Editing a nanobody against a BolA protein

The starting design is a nanobody of 124 residues, modelled against a BolA protein from Pasteurellaceae. Every structure and binding outcome described here is inferred by computation, and none has been measured.

Target sequence: MEPKQIEEILVAALDADEIHVQGEGSHFGVIVVSDSIAALSPVKRQQVVYAPLTERDLFATGAIHALTIKVFSKEKWKNERLLNMVG

Starting nanobody: QVQLVESGGGLVQAGGSLRLSCAASGRTSGIIMMGWFRQAPGKEREFVAAIYWSDGSTYYADSVKGRFTISRDNAKNTVYLQMNSLKPEDTAVYYCAAEVARSRRKPASSDVYWGQGTQVTVSS

In silico complex, binder last:
């Protein structure tokens, strides 16, 4: 499964400003930049991101085995973005 | 789709100044931010300074605060780094970076583009 495939699913489903997906094979990391989603509890943030992927059986089929989710408000992302650019 | 070209590097004595420029060309309509990173021999690349295109807000590494100033010219899609009070520890290859949105519609992913680097050498 490719990061872009996950990105497209989440772009269609989530109320967000930015979505960033990285990873390879069946292990992926997702960053969601959204004031509305960031306002949710940590558990609800996870549920919101998982739902569109679970609806497509991506965990059940093994297309995604491990998924890391980070959620930031727009303001908090400004500094966090710089940390993610160091490579 | 986006090309970044750095200029302005060189050899300078400690305490001196240099001004780096980085021009973006190609599909530049979605620039989110531009910035500078540097890499000294045997060290990892590190953040130096960044400027956000939408509101002009700026960010600096602690090691350069008060000495370096990042600025931009939106009409030219160009970012500048004014480096004052240079120290031998500032010796590195300086890389321009730009993050560019893939889409005008939200939510949007982005791509990071890097320049070729320009050498800055500060002698004692």

Residues are numbered sequentially along each chain, without an antibody numbering scheme. The nanobody sits across two neighbouring parts of the target. Its CDR1, CDR2 and framework cover a helical patch formed by the target's Lys78, Arg81, Leu82, Met85 and Val86. Its CDR3 runs along the strand at Asp17 to Ile19 and reaches Glu7 and Val11 on another helix. Each step edits the running best and is compared with it. Edited residues always belong to the nanobody.

1. Pro107Gly changes a CDR3 proline that rests against the target's Val11, Ala16, Asp17, Glu18 and Ile19. The variant is a poorer predicted binder and is set aside. It has no reliable pose, probably because glycine gives up both the ring's nonpolar surface and its restraint on the loop.

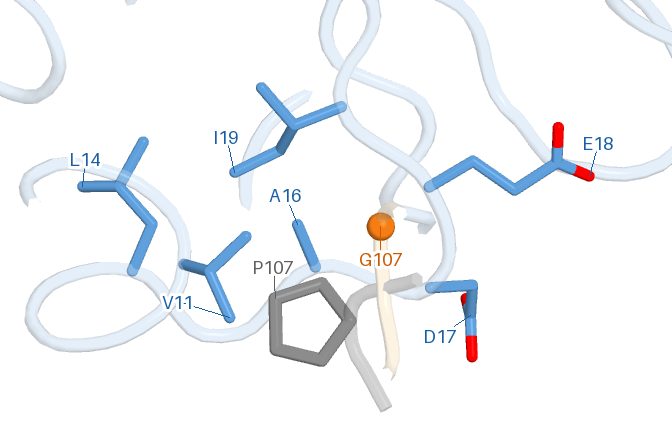
Pro107Gly near the target's Val11, Ala16 and Ile19, with the old side chain gray, the new one orange and target residues blue. Dashes in these pictures mark polar contacts in a single prediction; the discussion ignores those that don't recur across predictions.

2. Tyr52Phe/Ala108Leu/Ser109Thr edits CDR2 and CDR3 together. Tyr52 lies against and hydrogen-bonds to the target's Lys78 and Arg81, Ala108 pairs its backbone with Asp17, and Ser109 bonds to the backbone of Ile19. The result is a better predicted binder and becomes the running best. Phe52 lies against Arg81 and Leu82, Thr109 meets Glu7, and Leu108 covers Glu18 while pairing its backbone with both Asp17 and Ile19. Fuller strand pairing may help, though no edit can be credited separately.

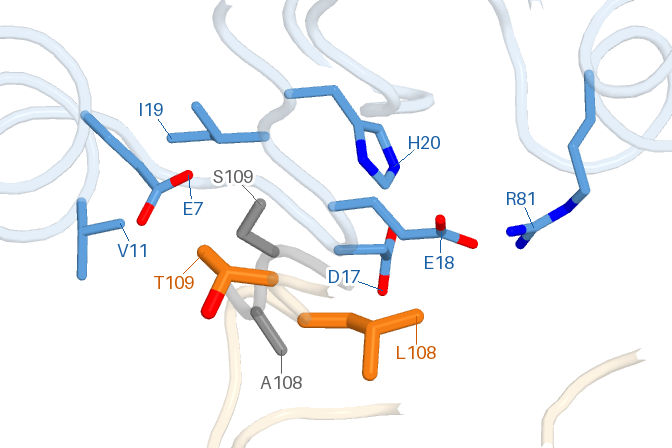
Ala108Leu and Ser109Thr beside the target's Glu7 and Asp17 to His20.

3. Glu99Leu/Pro107Thr/Leu108Gly replaces a salt bridge to the target's Arg81, the proline beside Val11 and the leucine on the strand. This is a much poorer predicted binder, and it is dropped. The model cannot place it with confidence. Losing a charge pair while loosening the loop could explain this, but the effects are inseparable.

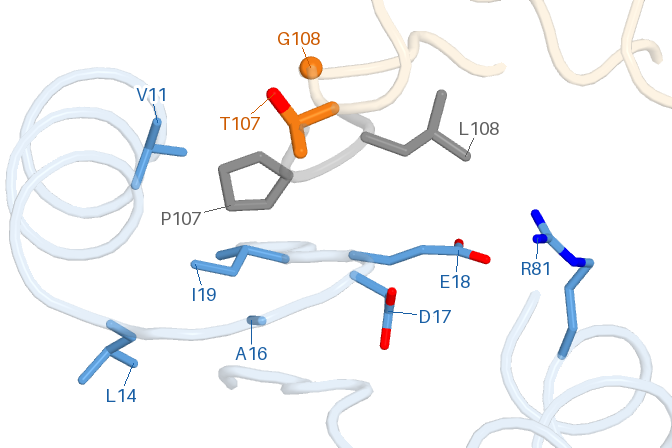
Pro107Thr and Leu108Gly overlaid on the earlier pose, near the target's Val11 and Asp17 to Ile19.

4. Leu108Asn alters only the residue that covers the target's Glu18 and pairs with Asp17 and Ile19. A much poorer predicted binder results, so leucine stays. No dependable pose emerges. Although the hydrogen bonds here belong to the backbone, the side chain appears to matter: asparagine is more polar than leucine or alanine and may support the pairing less well.

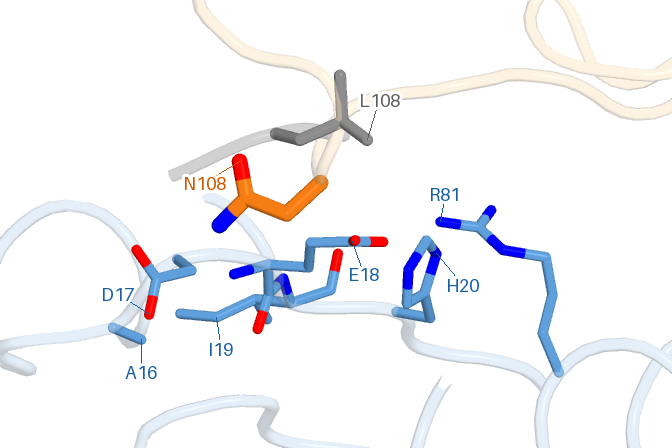
Leu108Asn overlaid on the earlier pose, beside the target's Asp17, Glu18 and Ile19.

5. Arg102Tyr/Thr109Tyr changes two residues that meet the target's Glu7, the first by a salt bridge and the second by packing. The pair gives a much poorer predicted binder and is discarded. Its placement is uncertain. The lost positive charge, crowding by the rings, or both may be responsible.

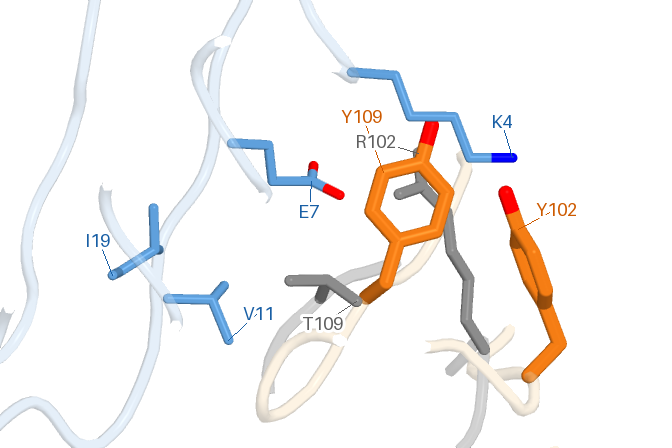
Arg102Tyr and Thr109Tyr overlaid on the earlier pose, near the target's Lys4, Glu7 and Val11.

6. Ala98Leu/Arg102Glu combines a position that has no lasting target contact with the arginine that bridges to Glu7. The variant is a poorer predicted binder and is not kept. Glu102 finds a salt bridge with the target's Lys4 but sits close to the like charge of Glu7. That repulsion is a plausible cost, although Leu98, still out of contact, could affect the loop itself.

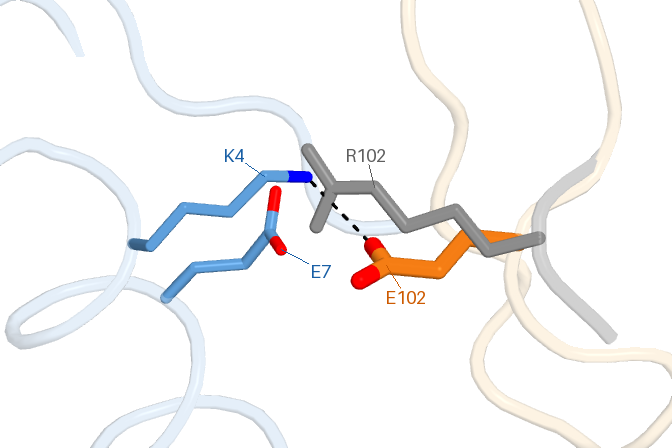
Arg102Glu with the target's Lys4 and Glu7.

7. Met33Phe/Ser110Thr edits a CDR1 methionine lying on the target's Met85 and a CDR3 serine that only grazes His20. This design is a better predicted binder and takes over as the running best. Phe33 spans Arg81, Leu82 and Met85, Thr110 rests against His20 and hydrogen-bonds to it, and the nanobody's Trp114 now reaches Met85. Both parts of the site seem better filled, and either edit may contribute.

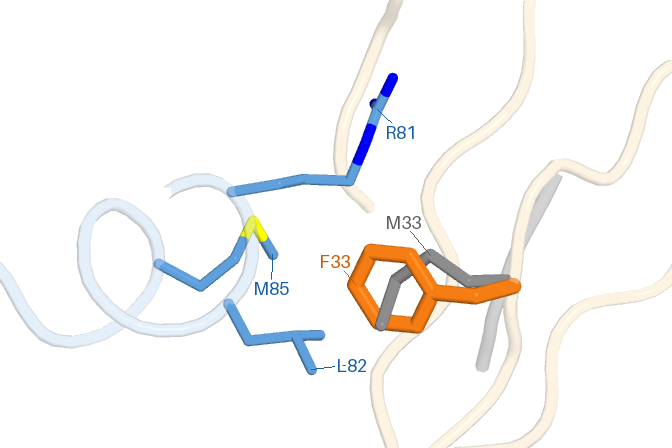
Met33Phe with the target's Arg81, Leu82 and Met85.

8. Phe33Tyr/Asp55Asn adds a hydroxyl to the ring on the target's Arg81, Leu82 and Met85, and neutralizes the aspartate that bridges to Lys78. The outcome is a much poorer predicted binder, and neither edit is retained. The pose is unresolved. A polar group may be hard to bury on this patch, and the lost charge pair offers an equally reasonable explanation.

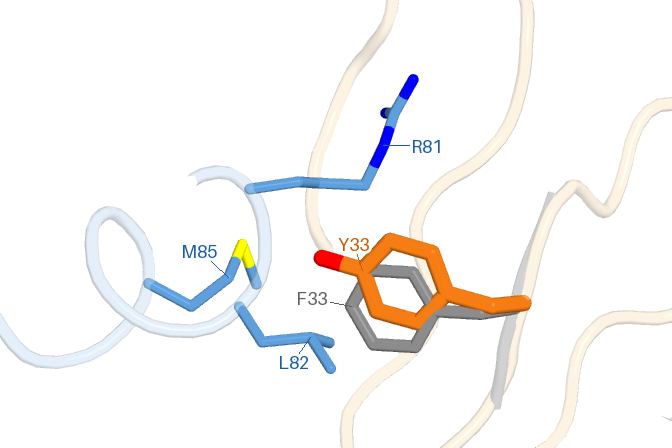
Phe33Tyr overlaid on the earlier pose, by the target's Arg81, Leu82 and Met85.

9. Pro107Phe puts an aromatic ring where proline meets the target's Val11, Ala16, Glu18 and Ile19. It makes a poorer predicted binder, so proline remains. Phe107 lies against Glu7 and Val11, away from the strand. The nanobody's Tyr59 gains contacts with Glu75 and Asn79, but its Arg102 and Lys106 lose their salt bridges. The larger ring appears to shift the binder; with the glycine result, this suggests that proline's compact shape matters.

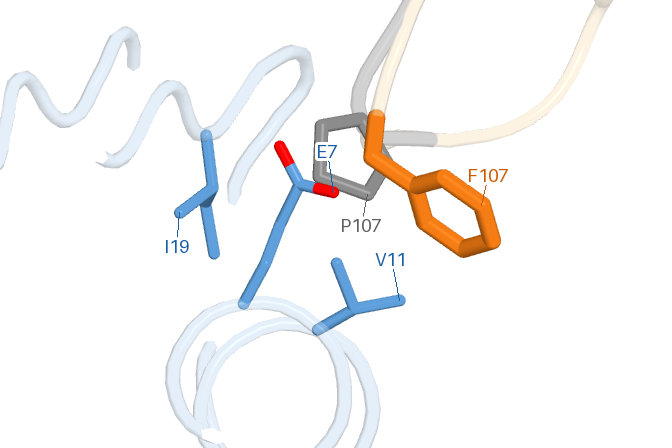
Pro107Phe with the target's Glu7, Val11 and Ile19, the old binder overlaid on the new pose.

10. Ile32Arg replaces a CDR1 isoleucine that leans on the target's Arg81. The variant is a poorer predicted binder, leaving the running best unchanged. Arg32 forms a salt bridge with Glu18 but brings its positive charge close to Arg81. The bridge apparently fails to repay that repulsion and the loss of nonpolar packing.

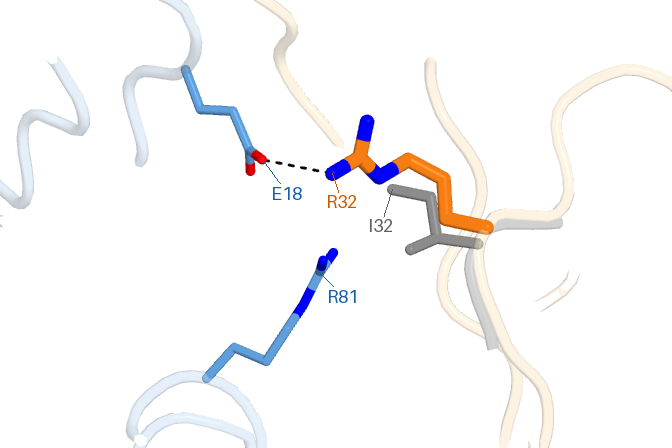
Ile32Arg with the target's Glu18 and Arg81.

11. Lys106Arg/Pro107Ile/Leu108Gly rewrites the stretch that bridges to the target's Asp17, rests on Val11 and pairs with the strand. This is a much poorer predicted binder and goes no further. Arg106 bonds to the backbones of Val11 and Ala16, Ile107 touches Glu18, and Gly108 makes only glancing contacts. The strand pairing disappears, along with the nanobody's Arg102 and Thr109 contacts to Glu7. The edits together seem to pull the loop out of register.

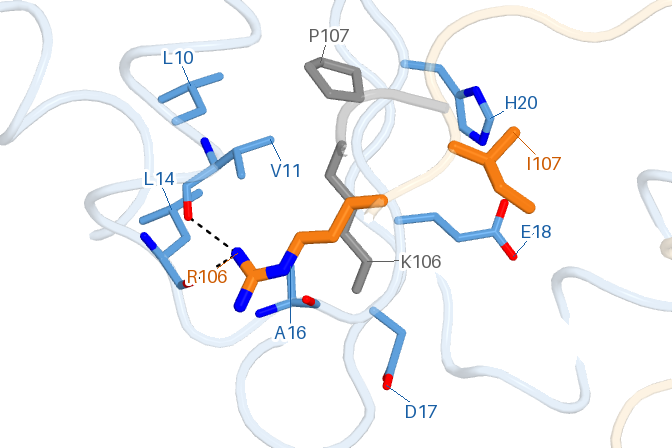
Lys106Arg and Pro107Ile near the target's Val11 and Ala16 to Glu18, the old binder overlaid on the new pose.

12. Ser57Met/Tyr59Trp enlarges two CDR2 residues: a serine that brushes the target's Lys78 and a tyrosine lying on Lys78 and Leu82. Together they yield a much poorer predicted binder, which is rejected. No convincing pose is found. There may be too little room beside the helix for one or both replacements.

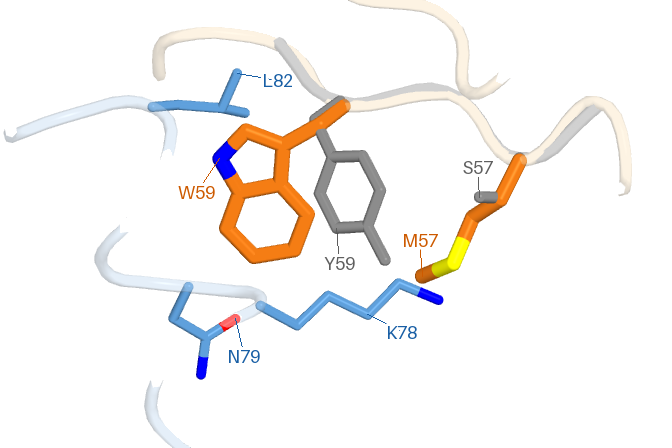
Ser57Met and Tyr59Trp overlaid on the earlier pose, near the target's Lys78, Asn79 and Leu82.

13. Ile32Asp places a negative charge at the position that leans on the target's Arg81. The variant is a much poorer predicted binder, and isoleucine stays. The model gives no trustworthy arrangement. Since both charges fare badly here, nonpolar contact with the arginine's side chain probably matters more than an opposite charge.

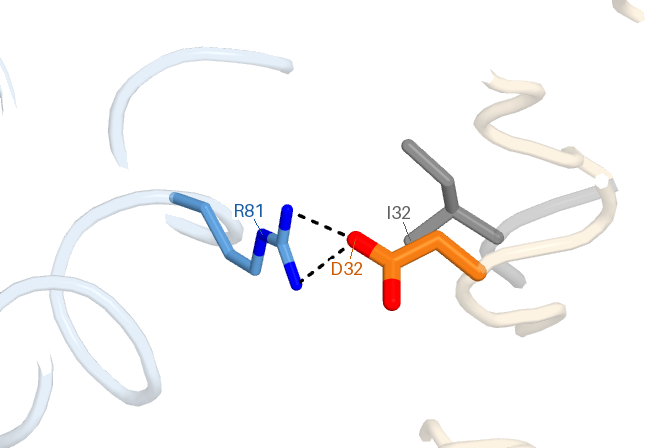
Ile32Asp near the target's Arg81.

14. Val112Gln changes a CDR3 valine that touches the target's Met85. This single edit gives a better predicted binder and is carried into the running best. Gln112 touches the same methionine, so the contacts do not explain the gain.

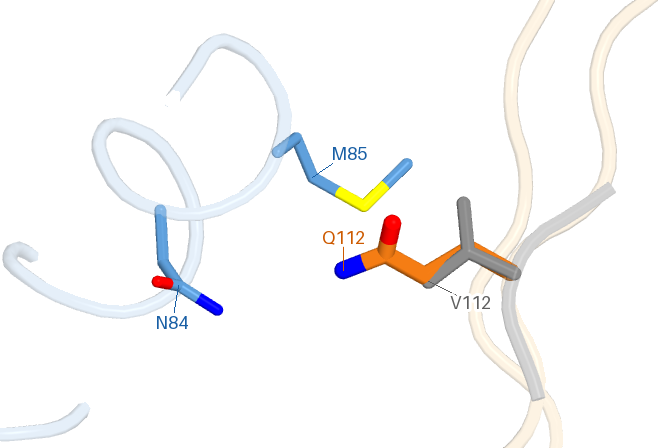
Val112Gln with the target's Asn84 and Met85.

15. Thr109Asp replaces the threonine resting on the target's Glu7. The design is a much poorer predicted binder and is abandoned. Asp109 holds no steady contact, the nanobody's Arg102 loses its bridge to Glu7, and its Phe33 and Phe52 leave Arg81. Repulsion between the two acids probably disturbs the wider interface.

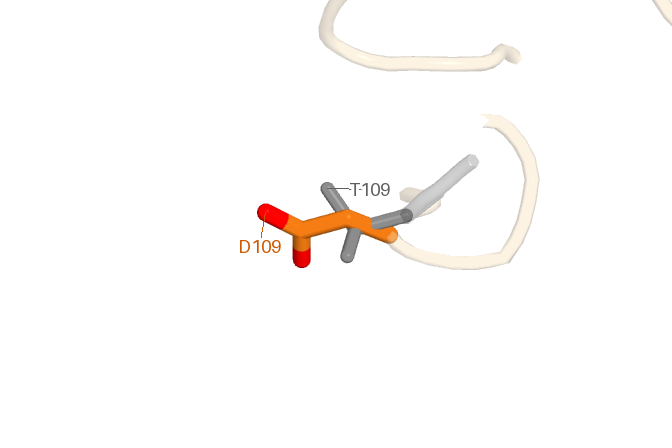
Thr109Asp with the old binder overlaid on the new pose and no target residue near enough to draw.

16. Tyr59Ile exchanges a ring that now rests on the target's Leu82 for a smaller, branched side chain. A better predicted binder results and becomes the running best. Ile59 touches both Lys78 and Leu82, while the nanobody's Phe52 loses contact with Leu82. A compact nonpolar group may fit this stretch of helix more closely, consistent with the earlier tryptophan variant.

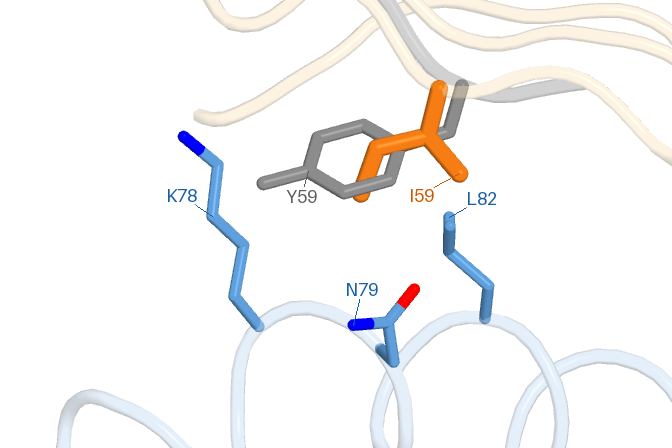
Tyr59Ile with the target's Lys78, Asn79 and Leu82.

17. Lys106Asp reverses the charge that bridges to the target's Asp17. The variant is a much poorer predicted binder, so lysine is kept. Asp106 makes no lasting contact. The nanobody's Phe33 and Phe52 lose Arg81, although its Leu108 gains His20 and its Gln112 bonds to the backbone of Asn84. Turning attraction into repulsion likely shifts the pose.

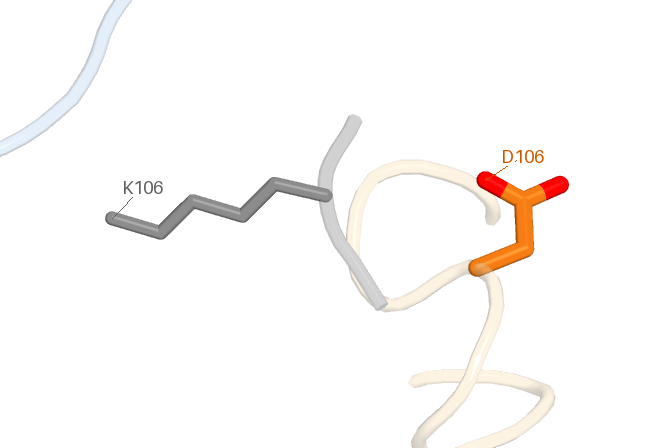
Lys106Asp with the old binder overlaid on the new pose and no target residue within drawing range.

18. Ile32Gln puts a neutral polar side chain in place of the isoleucine on the target's Arg81. It is a much poorer predicted binder and is not adopted. Gln32 scarcely reaches Arg81. Taken with arginine and aspartate, this points to a need for nonpolar packing here.

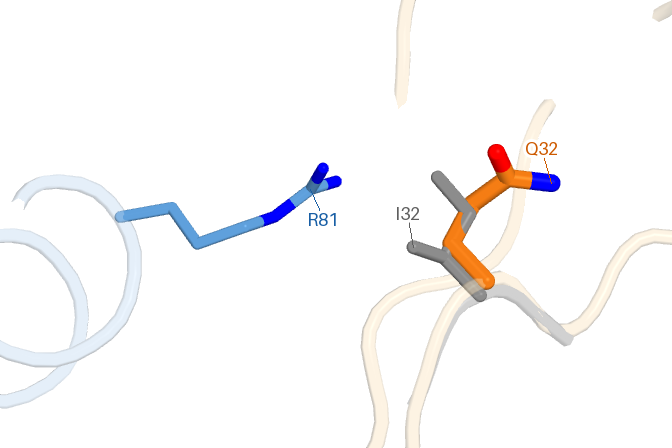
Ile32Gln near the target's Arg81.

19. Ser57Ala removes a hydroxyl that now hydrogen-bonds to the target's Lys78. The variant is about as good a predicted binder, and the running best keeps serine. Ala57 only brushes Lys78. The bond seems to add little, perhaps because the nanobody's Asp55 already engages that lysine.

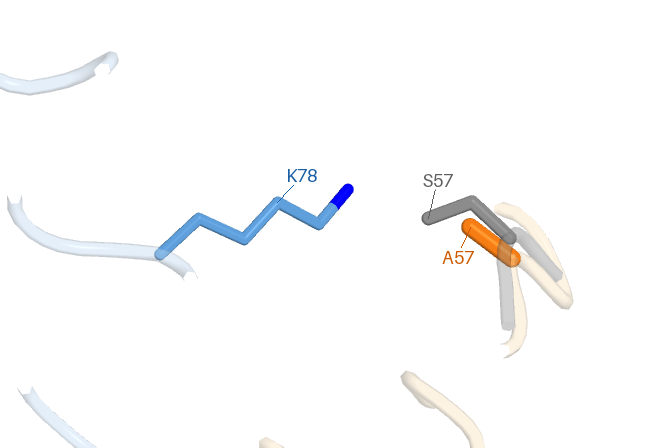
Ser57Ala near the target's Lys78.

The overall best is the design from step 16, carrying Met33Phe/Tyr52Phe/Tyr59Ile/Ala108Leu/Ser109Thr/Ser110Thr/Val112Gln. It is a much better predicted binder than the starting design, and its interface is modelled with confidence.

Final nanobody: QVQLVESGGGLVQAGGSLRLSCAASGRTSGIIFMGWFRQAPGKEREFVAAIFWSDGSTIYADSVKGRFTISRDNAKNTVYLQMNSLKPEDTAVYYCAAEVARSRRKPLTTDQYWGQGTQVTVSS

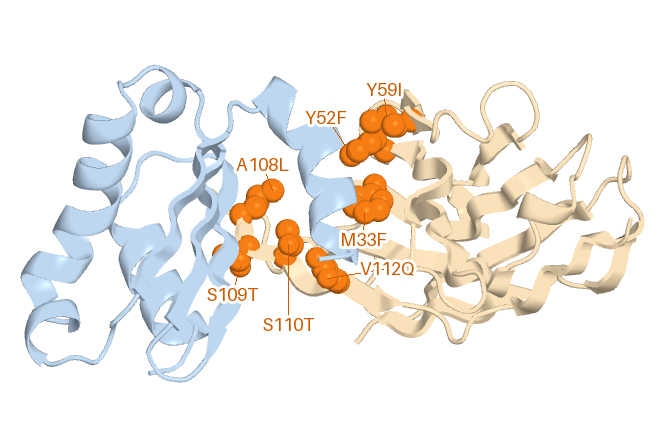
The final complex, with the target pale blue, the nanobody pale orange and side chains that differ from the start as orange spheres.

On the target's helical patch, from Lys78 to Val86, the predictions favor close nonpolar cover. The nanobody supplies it through Ile32, Phe33, Phe52 and Ile59, supported by Ala50 and framework Phe37, Phe47 and Trp114. Gln112 is preferred to valine beside the target's Met85, and either serine or alanine serves at nanobody position 57.

Along the target's strand, the predictions favor a compact Pro107 against Val11 and Ile19, followed by Leu108 pairing its backbone with Asp17 and Ile19. Small threonines at 109 and 110 meet the target's Glu7 and His20. The favored design also matches charges, with its Asp55, Glu99, Arg102 and Lys106 facing the target's Lys78, Arg81, Glu7 and Asp17, respectively. Several of these preferences rest on combined edits and are correspondingly less certain.

The predictions disfavor polar or charged side chains at nanobody position 32, glycine or phenylalanine at 107, asparagine at 108, added bulk at 57 and 59 together, and acids facing the target's Glu7 or Asp17.